# Fitting a Minibinder to a Nostocales Integrase

The site on the catalytic region of this Nostocales integrase posed a mixed chemical problem. Charged and amide side chains, which need polar partners when buried, lay among rings and aliphatic groups that favor nonpolar cover.

Target sequence: MLHDVEFQAWCNSLRLSQQQRDLVNQIRTSPPARKVKGGGRNVHGPYASSKMGRTIQFESHTVELPAITQFYEYDDQVLEYWDQPIKFSIKCSPQGKQATTISHYPDFFVMRKNCCGFEEWKTEKKLEKLSEEQPYRYQKIERQWVDVIVQEYVESLGYYYRLRSDSEIDWVKYRNQKYLQP

Starting binder, a 74-residue helical protein: QLSDAERARALRNYARKVRRILKRNNPDFDDSDFPDEDDFTPSTVGKAQMYFYEKATPEQRRSFRRDLRRLRRQ

Here is the predicted structure of the unmutated complex.
């Protein structure tokens, strides 16, 4: 994890506004924005992160756990990653209709050497279902999923947003790592 | 992942296909209801879809979803 001087240098290198820095500080100093409830059918639990020097909560053994190991923990471009970083309340005003509010809890906030942003992981099966329900919101553009509403909002705050799926996971590597872990 | 250029090309190709799907499913479709190519973003393409979808009949919505499903599987 970045020490205070390194953190300030990183913020300066990205030219983060004070508002952006304040949000990143809030994420790095706050407990997870929601609790992972054990009533689900998915395996969840703590991951002991050497990079973060703490445990990371995940909700899905089949998607979020391999996401952590394949895309965050051992990637030198990832400086820090934070589980359940924040709740977004996003007001949407469809033309000619009343505003609605969408609550969204991204899975991770990711601090990279040259950018930072929020990442959400879902199965391809779930994403297909969401796109059938709201085709204007959940779009698939050349194998890349997009949540149009959340992405527009998060980008307006100055962060990237990425909707990712289990299609990005190397399942052979995941199976091999499972057998080789101490 | 995709480079910025590859993403822009992918978005243009996708947006053009969505426009064709909207023309096919919306008898009142007008070119001003869809963003110009300089304005293609997932958001502007999505707003064009939402504008149609919210006013569409159940039959039009089913046909539109079917066409979009085919697009996603290409």
């Amino acid at each position: 994890m970045l020490h205070d001087v390194e953190f300030q240098a990183w913020c300066n290198s990205l030219r983060l506004s004070q508002q952006q820095r304040d949000l990143v500080n809030q994420i790095r100093t706050s407990p997870p924005a929601r609790k992972v409830k054990g009533g689900g059918r998915n395996v969840h639990g703590p991951y002991a992160s050497s990079k973060m020097g703490r445990t990371i909560q995940f909700e899905s053994h089949t998607v979020e756990l391999p996401a952590i190991t394949q895309f965050y923990e051992y990637d030198d471009q990832v400086l820090e990653y934070w589980d359940q970083p924040i709740k977004f309340s996003i007001k949407c005003s469809p033309q000619g209709k009343q505003a609605t509010t969408i609550s969204h809890y991204p899975d991770f906030f990711v601090m990279r050497k040259n950018c930072c942003g929020f990442e959400e992981w879902k199965t391809e099966k779930k994403l297909e279902k969401l796109s059938e329900e709201q085709p204007y919101r959940y779009q698939k553009i050349e194998r890349q999923w997009v949540d149009v509403i959340v992405q527009e909002y998060v980008e307006s705050l100055g962060y990237y947003y990425r909707l990712r799926s289990d299609s990005e996971i190397d399942w052979v590597k995941y199976r091999n790592q499972k057998y080789l872990q101490p | 992942q995709l480079s910025d250029a590859e993403r822009a090309r992918a978005l243009r190709n996708y947006a053009r296909k969505v426009r064709r799907i909207l023309k096919r499913n919306n008898p009142d479709f007008d070119d001003s209801d869809f963003p110009d190519e300089d304005d293609f973003t997932p958001s502007t393409v999505g707003k064009a879809q939402m504008y149609f979808y919210e006013k569409a009949t159940p039959e039009q919505r089913r046909s539109f979803r079917r066409d979009l499903r085919r697009l996603r599987r290409q």

All structures and outcomes here were computed, and no affinity was measured. Every mutant was built by swapping binder residues in the running best, then compared with it.

## The second and third helices

After the swaps methionine 50 to glutamine and arginine 65 to glycine, predicted affinity was far lower. No reliable complex emerged. Met50 had rested against the target's Pro94 and Tyr136, and Arg65 against its Glu132. A polar amide may have suited those rings poorly, and glycine may have loosened the helix.

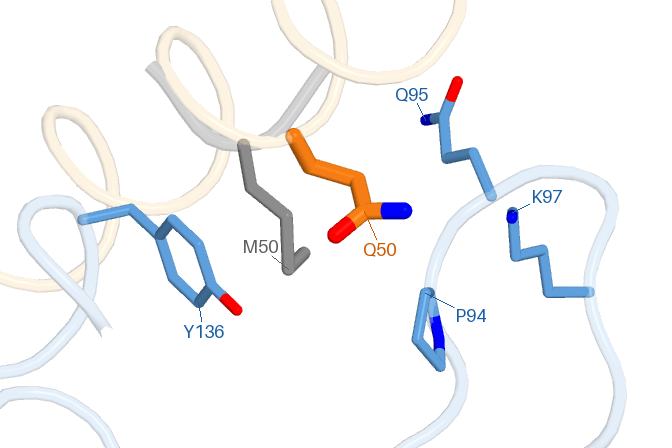
Methionine 50 to glutamine, overlaid on the earlier pose near target Pro94 and Tyr136, with the old side chain gray, the new one orange and target residues blue. Here and below, any dashes link polar atoms that lie close in one sampled model; only those that persist from model to model count as bonds in the text.

When serine 43 to arginine, leucine 68 to isoleucine and arginine 72 to glutamate were modelled together, the mutant came out far behind the running best. Arg43 replaced a hydrogen bond to the target's Glu152 with a salt bridge, but Ile68 only grazed target Pro135. Glu72 lost arginine's salt bridges to target Glu128 and Glu132, probably adding repulsion.

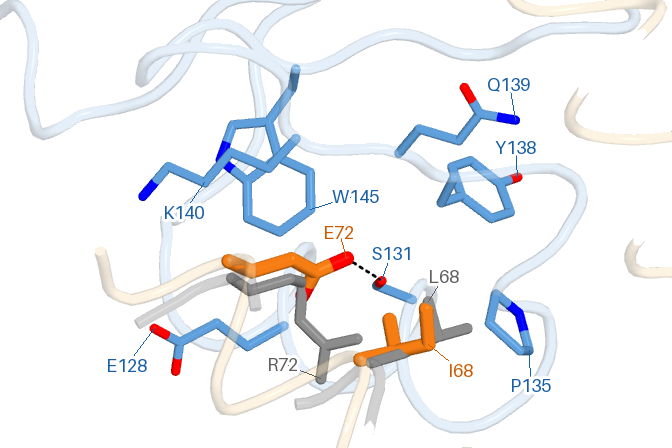
Arginine 72 to glutamate and leucine 68 to isoleucine, near target Glu128, Ser131 and Pro135.

With glycine 46 to alanine and glutamine 49 to isoleucine, the binder was predicted to hold the target more tightly. Where glycine had hardly reached, alanine's methyl met the target's Tyr136 and Val148. Ile49 kept glutamine's contact with that tyrosine and added target Pro135. Better nonpolar cover plausibly outweighed losses elsewhere, including Lys47's salt bridge to target Glu152. Both swaps entered the running best.

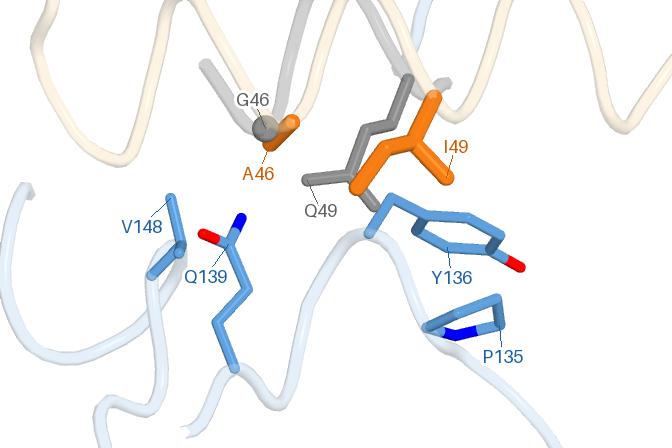
Glycine 46 to alanine and glutamine 49 to isoleucine, beside target Pro135, Tyr136 and Val148.

The mutant combining alanine 46 to arginine, alanine 48 to arginine and arginine 65 to alanine was classed as strongly affinity-lowering in the predictions. Arg46 kept alanine's contacts and reached target Ile149, though it brought charge to a largely nonpolar patch. Position 48 remained without a partner. Ala65 lost the salt bridge to target Glu132, and Arg72's bridge to that residue also disappeared.

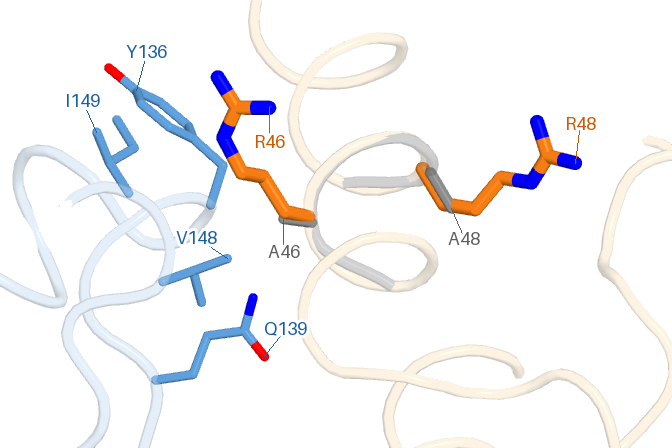
Alanine 46 and alanine 48 to arginine, with target Tyr136, Val148 and Ile149.

The lysine 47 to arginine and arginine 72 to glutamate mutant showed poorer predicted binding. Arg47 lost lysine's backbone hydrogen bond with target Gln95. Glu72 still bonded to target Ser131 but gave up both salt bridges and its contact with target Trp145. This second setback suggested that an acid was ill suited to these neighboring glutamates.

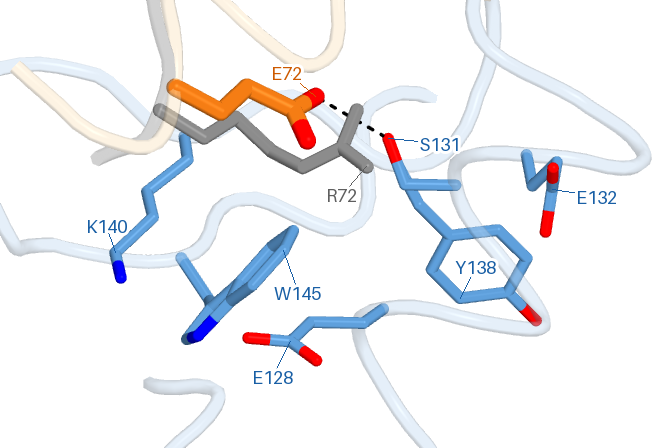
Arginine 72 to glutamate, near target Glu128, Ser131, Glu132 and Trp145.

## The central patch and its flanks

After leucine 11 to glutamine, alanine 46 to isoleucine and glutamate 54 to aspartate, computed affinity fell sharply. The complex could not be placed with confidence. Leu11 had only brushed target Ile141, while Glu54 had paired with target Lys97. Branched isoleucine may have crowded alanine's space beside target Tyr136 and Val148, though no swap was isolated.

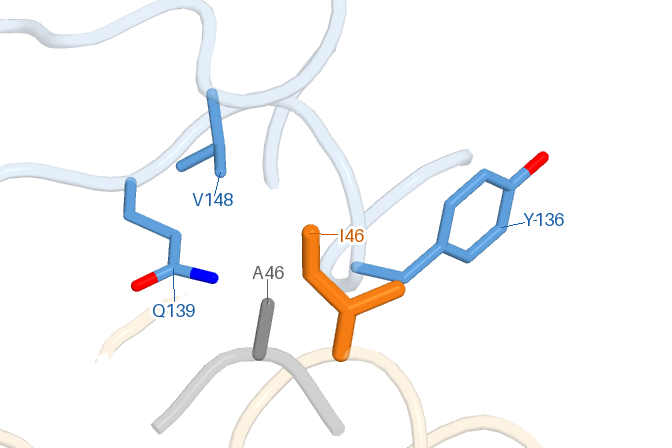
Alanine 46 to isoleucine, beside target Tyr136, Gln139 and Val148.

Modelled together, tyrosine 14 to methionine, lysine 47 to glutamine and arginine 72 to proline finished far behind the running best. The arrangement was uncertain. Tyr14 had hydrogen-bonded to the target's Gln139 and leaned on its Lys140 and Ile141, and methionine lacked both hydroxyl and ring. Lys47's backbone bond had needed no particular side chain, but proline removed Arg72's charge and probably disturbed the helix.

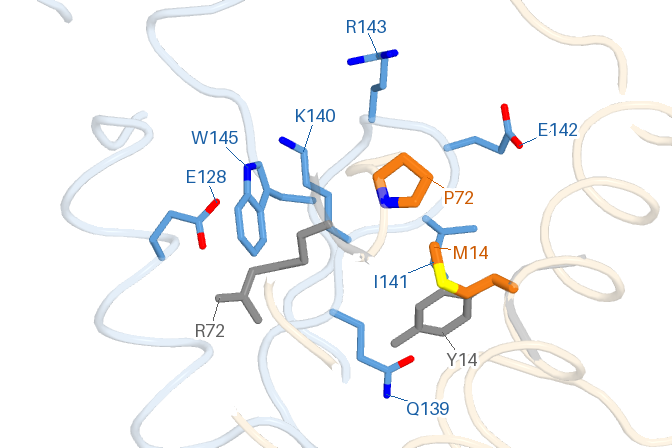
Arginine 72 to proline and tyrosine 14 to methionine, overlaid on the earlier pose near target Glu128, Gln139, Ile141 and Trp145.

Carrying phenylalanine 64 to tyrosine and arginine 65 to phenylalanine, the binder was expected to grip more loosely. Tyr64 lost phenylalanine's contact with the target's Pro135. Phe65 touched that proline and target Glu132, but its ring could not replace arginine's salt bridge. Arg72's bridge to the same glutamate also went, leaving the acid with fewer polar partners.

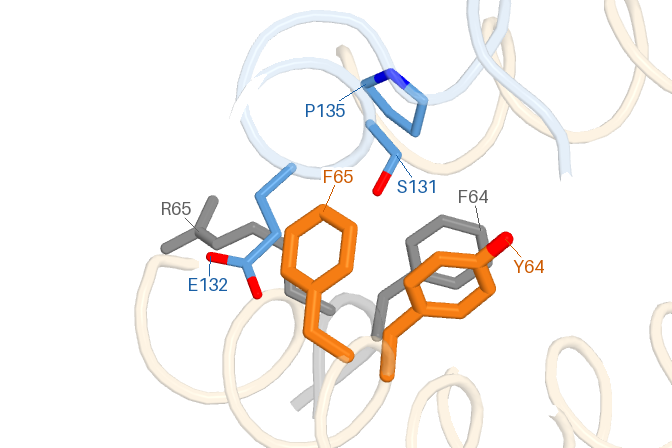
Phenylalanine 64 to tyrosine and arginine 65 to phenylalanine, beside target Glu132 and Pro135.

The mutant with leucine 2 to arginine, glutamate 54 to lysine and arginine 65 to histidine was predicted to be affinity-enhancing. Position 2, previously idle, now hydrogen-bonded to the backbone of target Glu142, and binder Asn13 also gained a bond to that residue. Lys54 traded the salt bridge with target Lys97 for contact with target Gln95 and Tyr136.

His65 gave up arginine's salt bridge but touched the target's Glu132 and Pro135 and hydrogen-bonded to the glutamate's backbone. A polar ring could apparently do both jobs, unlike glycine, alanine or phenylalanine. The credit could not be divided, and all three swaps joined the running best.

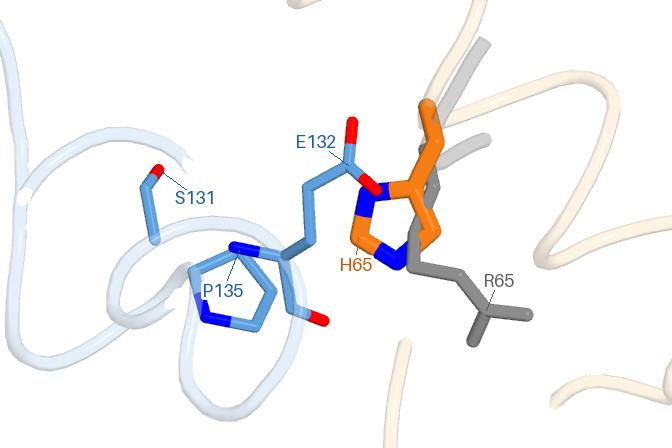
Arginine 65 to histidine, beside target Ser131, Glu132 and Pro135.

The aspartate 33 to glycine and methionine 50 to serine mutant showed much poorer computed binding. Position 33 had no lasting target contact in either form. Ser50 touched the target's Gln95 but abandoned its Pro94 and Tyr136, and binder Tyr53 also lost that tyrosine. As with glutamine earlier, a polar residue seemed a poor substitute for methionine's long nonpolar chain.

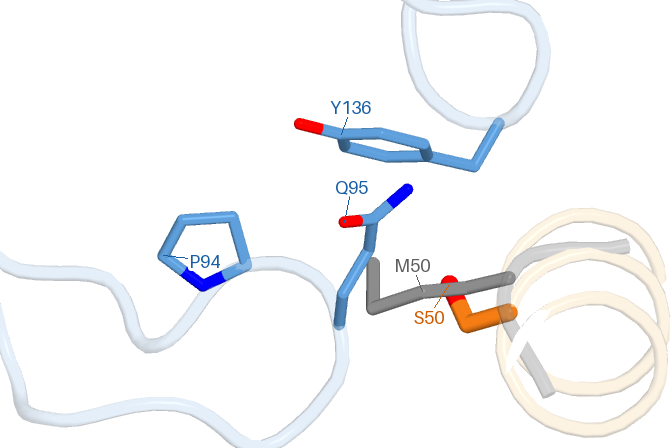
Methionine 50 to serine, near target Pro94, Gln95 and Tyr136.

## The amino terminus, first helix and neighboring contacts

After glutamine 1 to asparagine, phenylalanine 29 to tyrosine and lysine 47 to phenylalanine, predicted affinity was much lower. Gln1 had merely skimmed the target's Gln144 and Arg162, and none of the new residues engaged the target consistently. Contacts were lost at binder Asn13, Tyr14 and Tyr53, but the swapped residues' own contacts did not explain the drop.

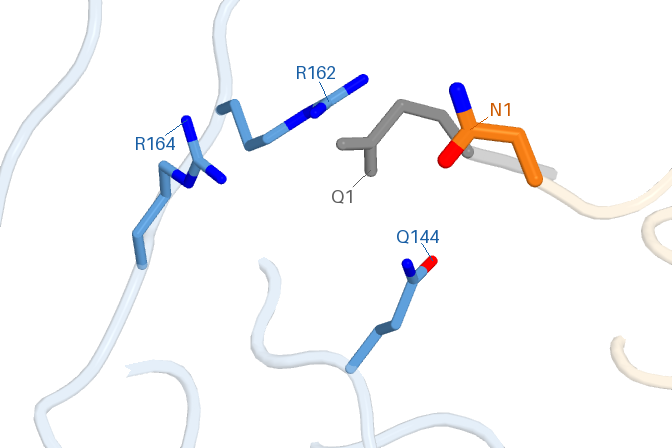
Glutamine 1 to asparagine, with target Gln144, Arg162 and Arg164.

When tyrosine 14 to asparagine, serine 43 to phenylalanine and leucine 68 to valine were modelled, the mutant trailed the running best by a wide margin. No dependable structure of the complex resulted. Ser43 and Leu68 had been marginal contacts by then. Asparagine could hydrogen-bond, but probably lacked tyrosine's reach across target Gln139, Lys140 and Ile141.

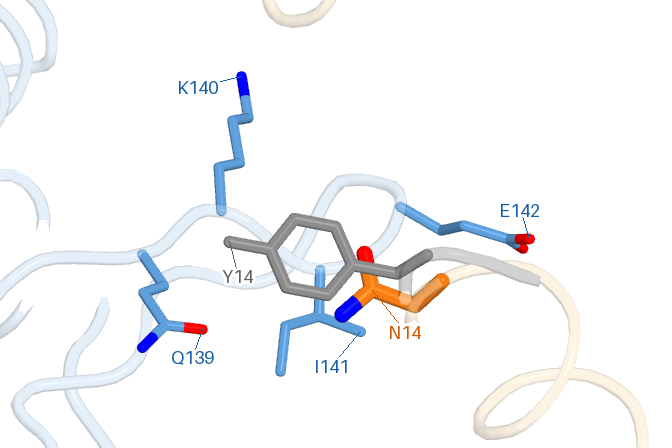
Tyrosine 14 to asparagine, overlaid on the earlier pose beside target Gln139, Lys140 and Ile141.

With tyrosine 14 to arginine, isoleucine 49 to leucine and arginine 69 to tyrosine, the binder was predicted to bind far more loosely. Its placement was unresolved. Arg14 offered length without an aromatic ring, Leu49 altered the shape that had fitted target Pro135 and Tyr136, and Tyr69 could not keep the salt bridge to target Glu132. Any of these might have contributed.

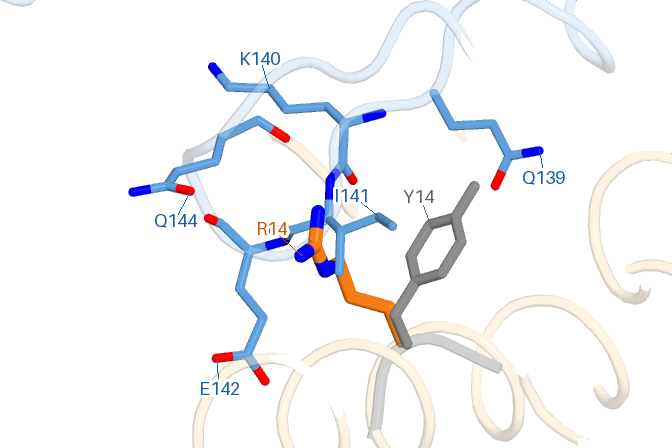
Tyrosine 14 to arginine, overlaid on the earlier pose near target Gln139, Lys140 and Ile141.

The combination of arginine 9 to tryptophan, alanine 10 to tyrosine and alanine 46 to leucine was computed to be strongly affinity-lowering. It gave no trustworthy binding geometry. Arg9 had formed a salt bridge with target Glu142, and Ala10 had sat against it, so two large rings may have crowded that acid while removing its counter-charge. Leu46, like arginine and isoleucine before it, may have been too bulky beside target Tyr136.

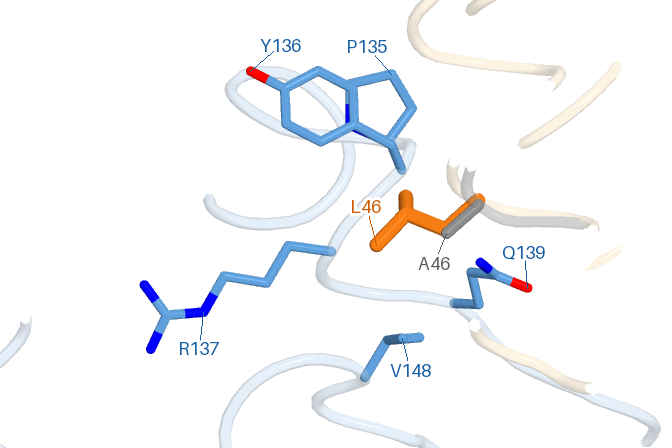
Alanine 46 to leucine, overlaid on the earlier pose near target Tyr136, Gln139 and Val148.

The arginine 9 to leucine and isoleucine 49 to aspartate mutant showed far poorer predicted binding. Again the docking was uncertain. Leucine could not ion-pair with the target's Glu142, and aspartate would have put a charge where isoleucine had covered the target's Pro135 and Tyr136, a probably costly burial.

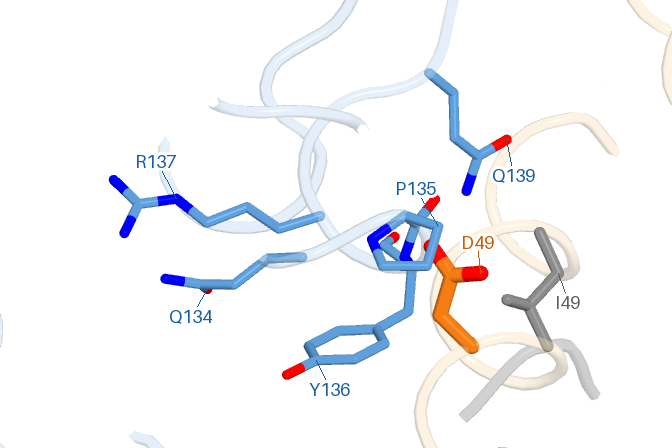
Isoleucine 49 to aspartate, overlaid on the earlier pose beside target Pro135 and Tyr136.

## The whole interface

The best design overall carried leucine 2 to arginine, glycine 46 to alanine, glutamine 49 to isoleucine, glutamate 54 to lysine and arginine 65 to histidine. It was predicted to bind better than the starting binder, with a confidently modelled interface.

Final sequence: QRSDAERARALRNYARKVRRILKRNNPDFDDSDFPDEDDFTPSTVAKAIMYFYKKATPEQRRSFHRDLRRLRRQ

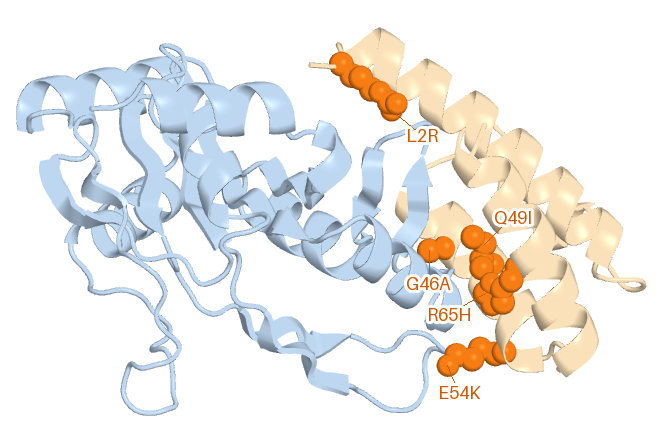
The final complex, with the target pale blue, the binder pale orange and side chains that differ from the start as orange spheres.

Because swaps always came in groups, each positional preference remained an inference. The predictions favored close nonpolar cover around the target's Pro135 and Tyr136, supplied by small Ala46, branched Ile49, long Met50, aromatic Tyr53 and Phe64, with Lys54 alongside. Binder Tyr14 offered both a ring and a hydrogen bond along target Gln139 to Ile141.

At the acidic flanks, they favored positive charges and hydrogen-bond donors: binder Arg2, Arg9 and Asn13 around target Glu142, and His65, Arg69 and Arg72 around target Glu132. They argued against bulk at binder position 46, polar or charged residues at 49 and 50, replacing Tyr14, stripping the charge from Arg9, and acid or proline at 72.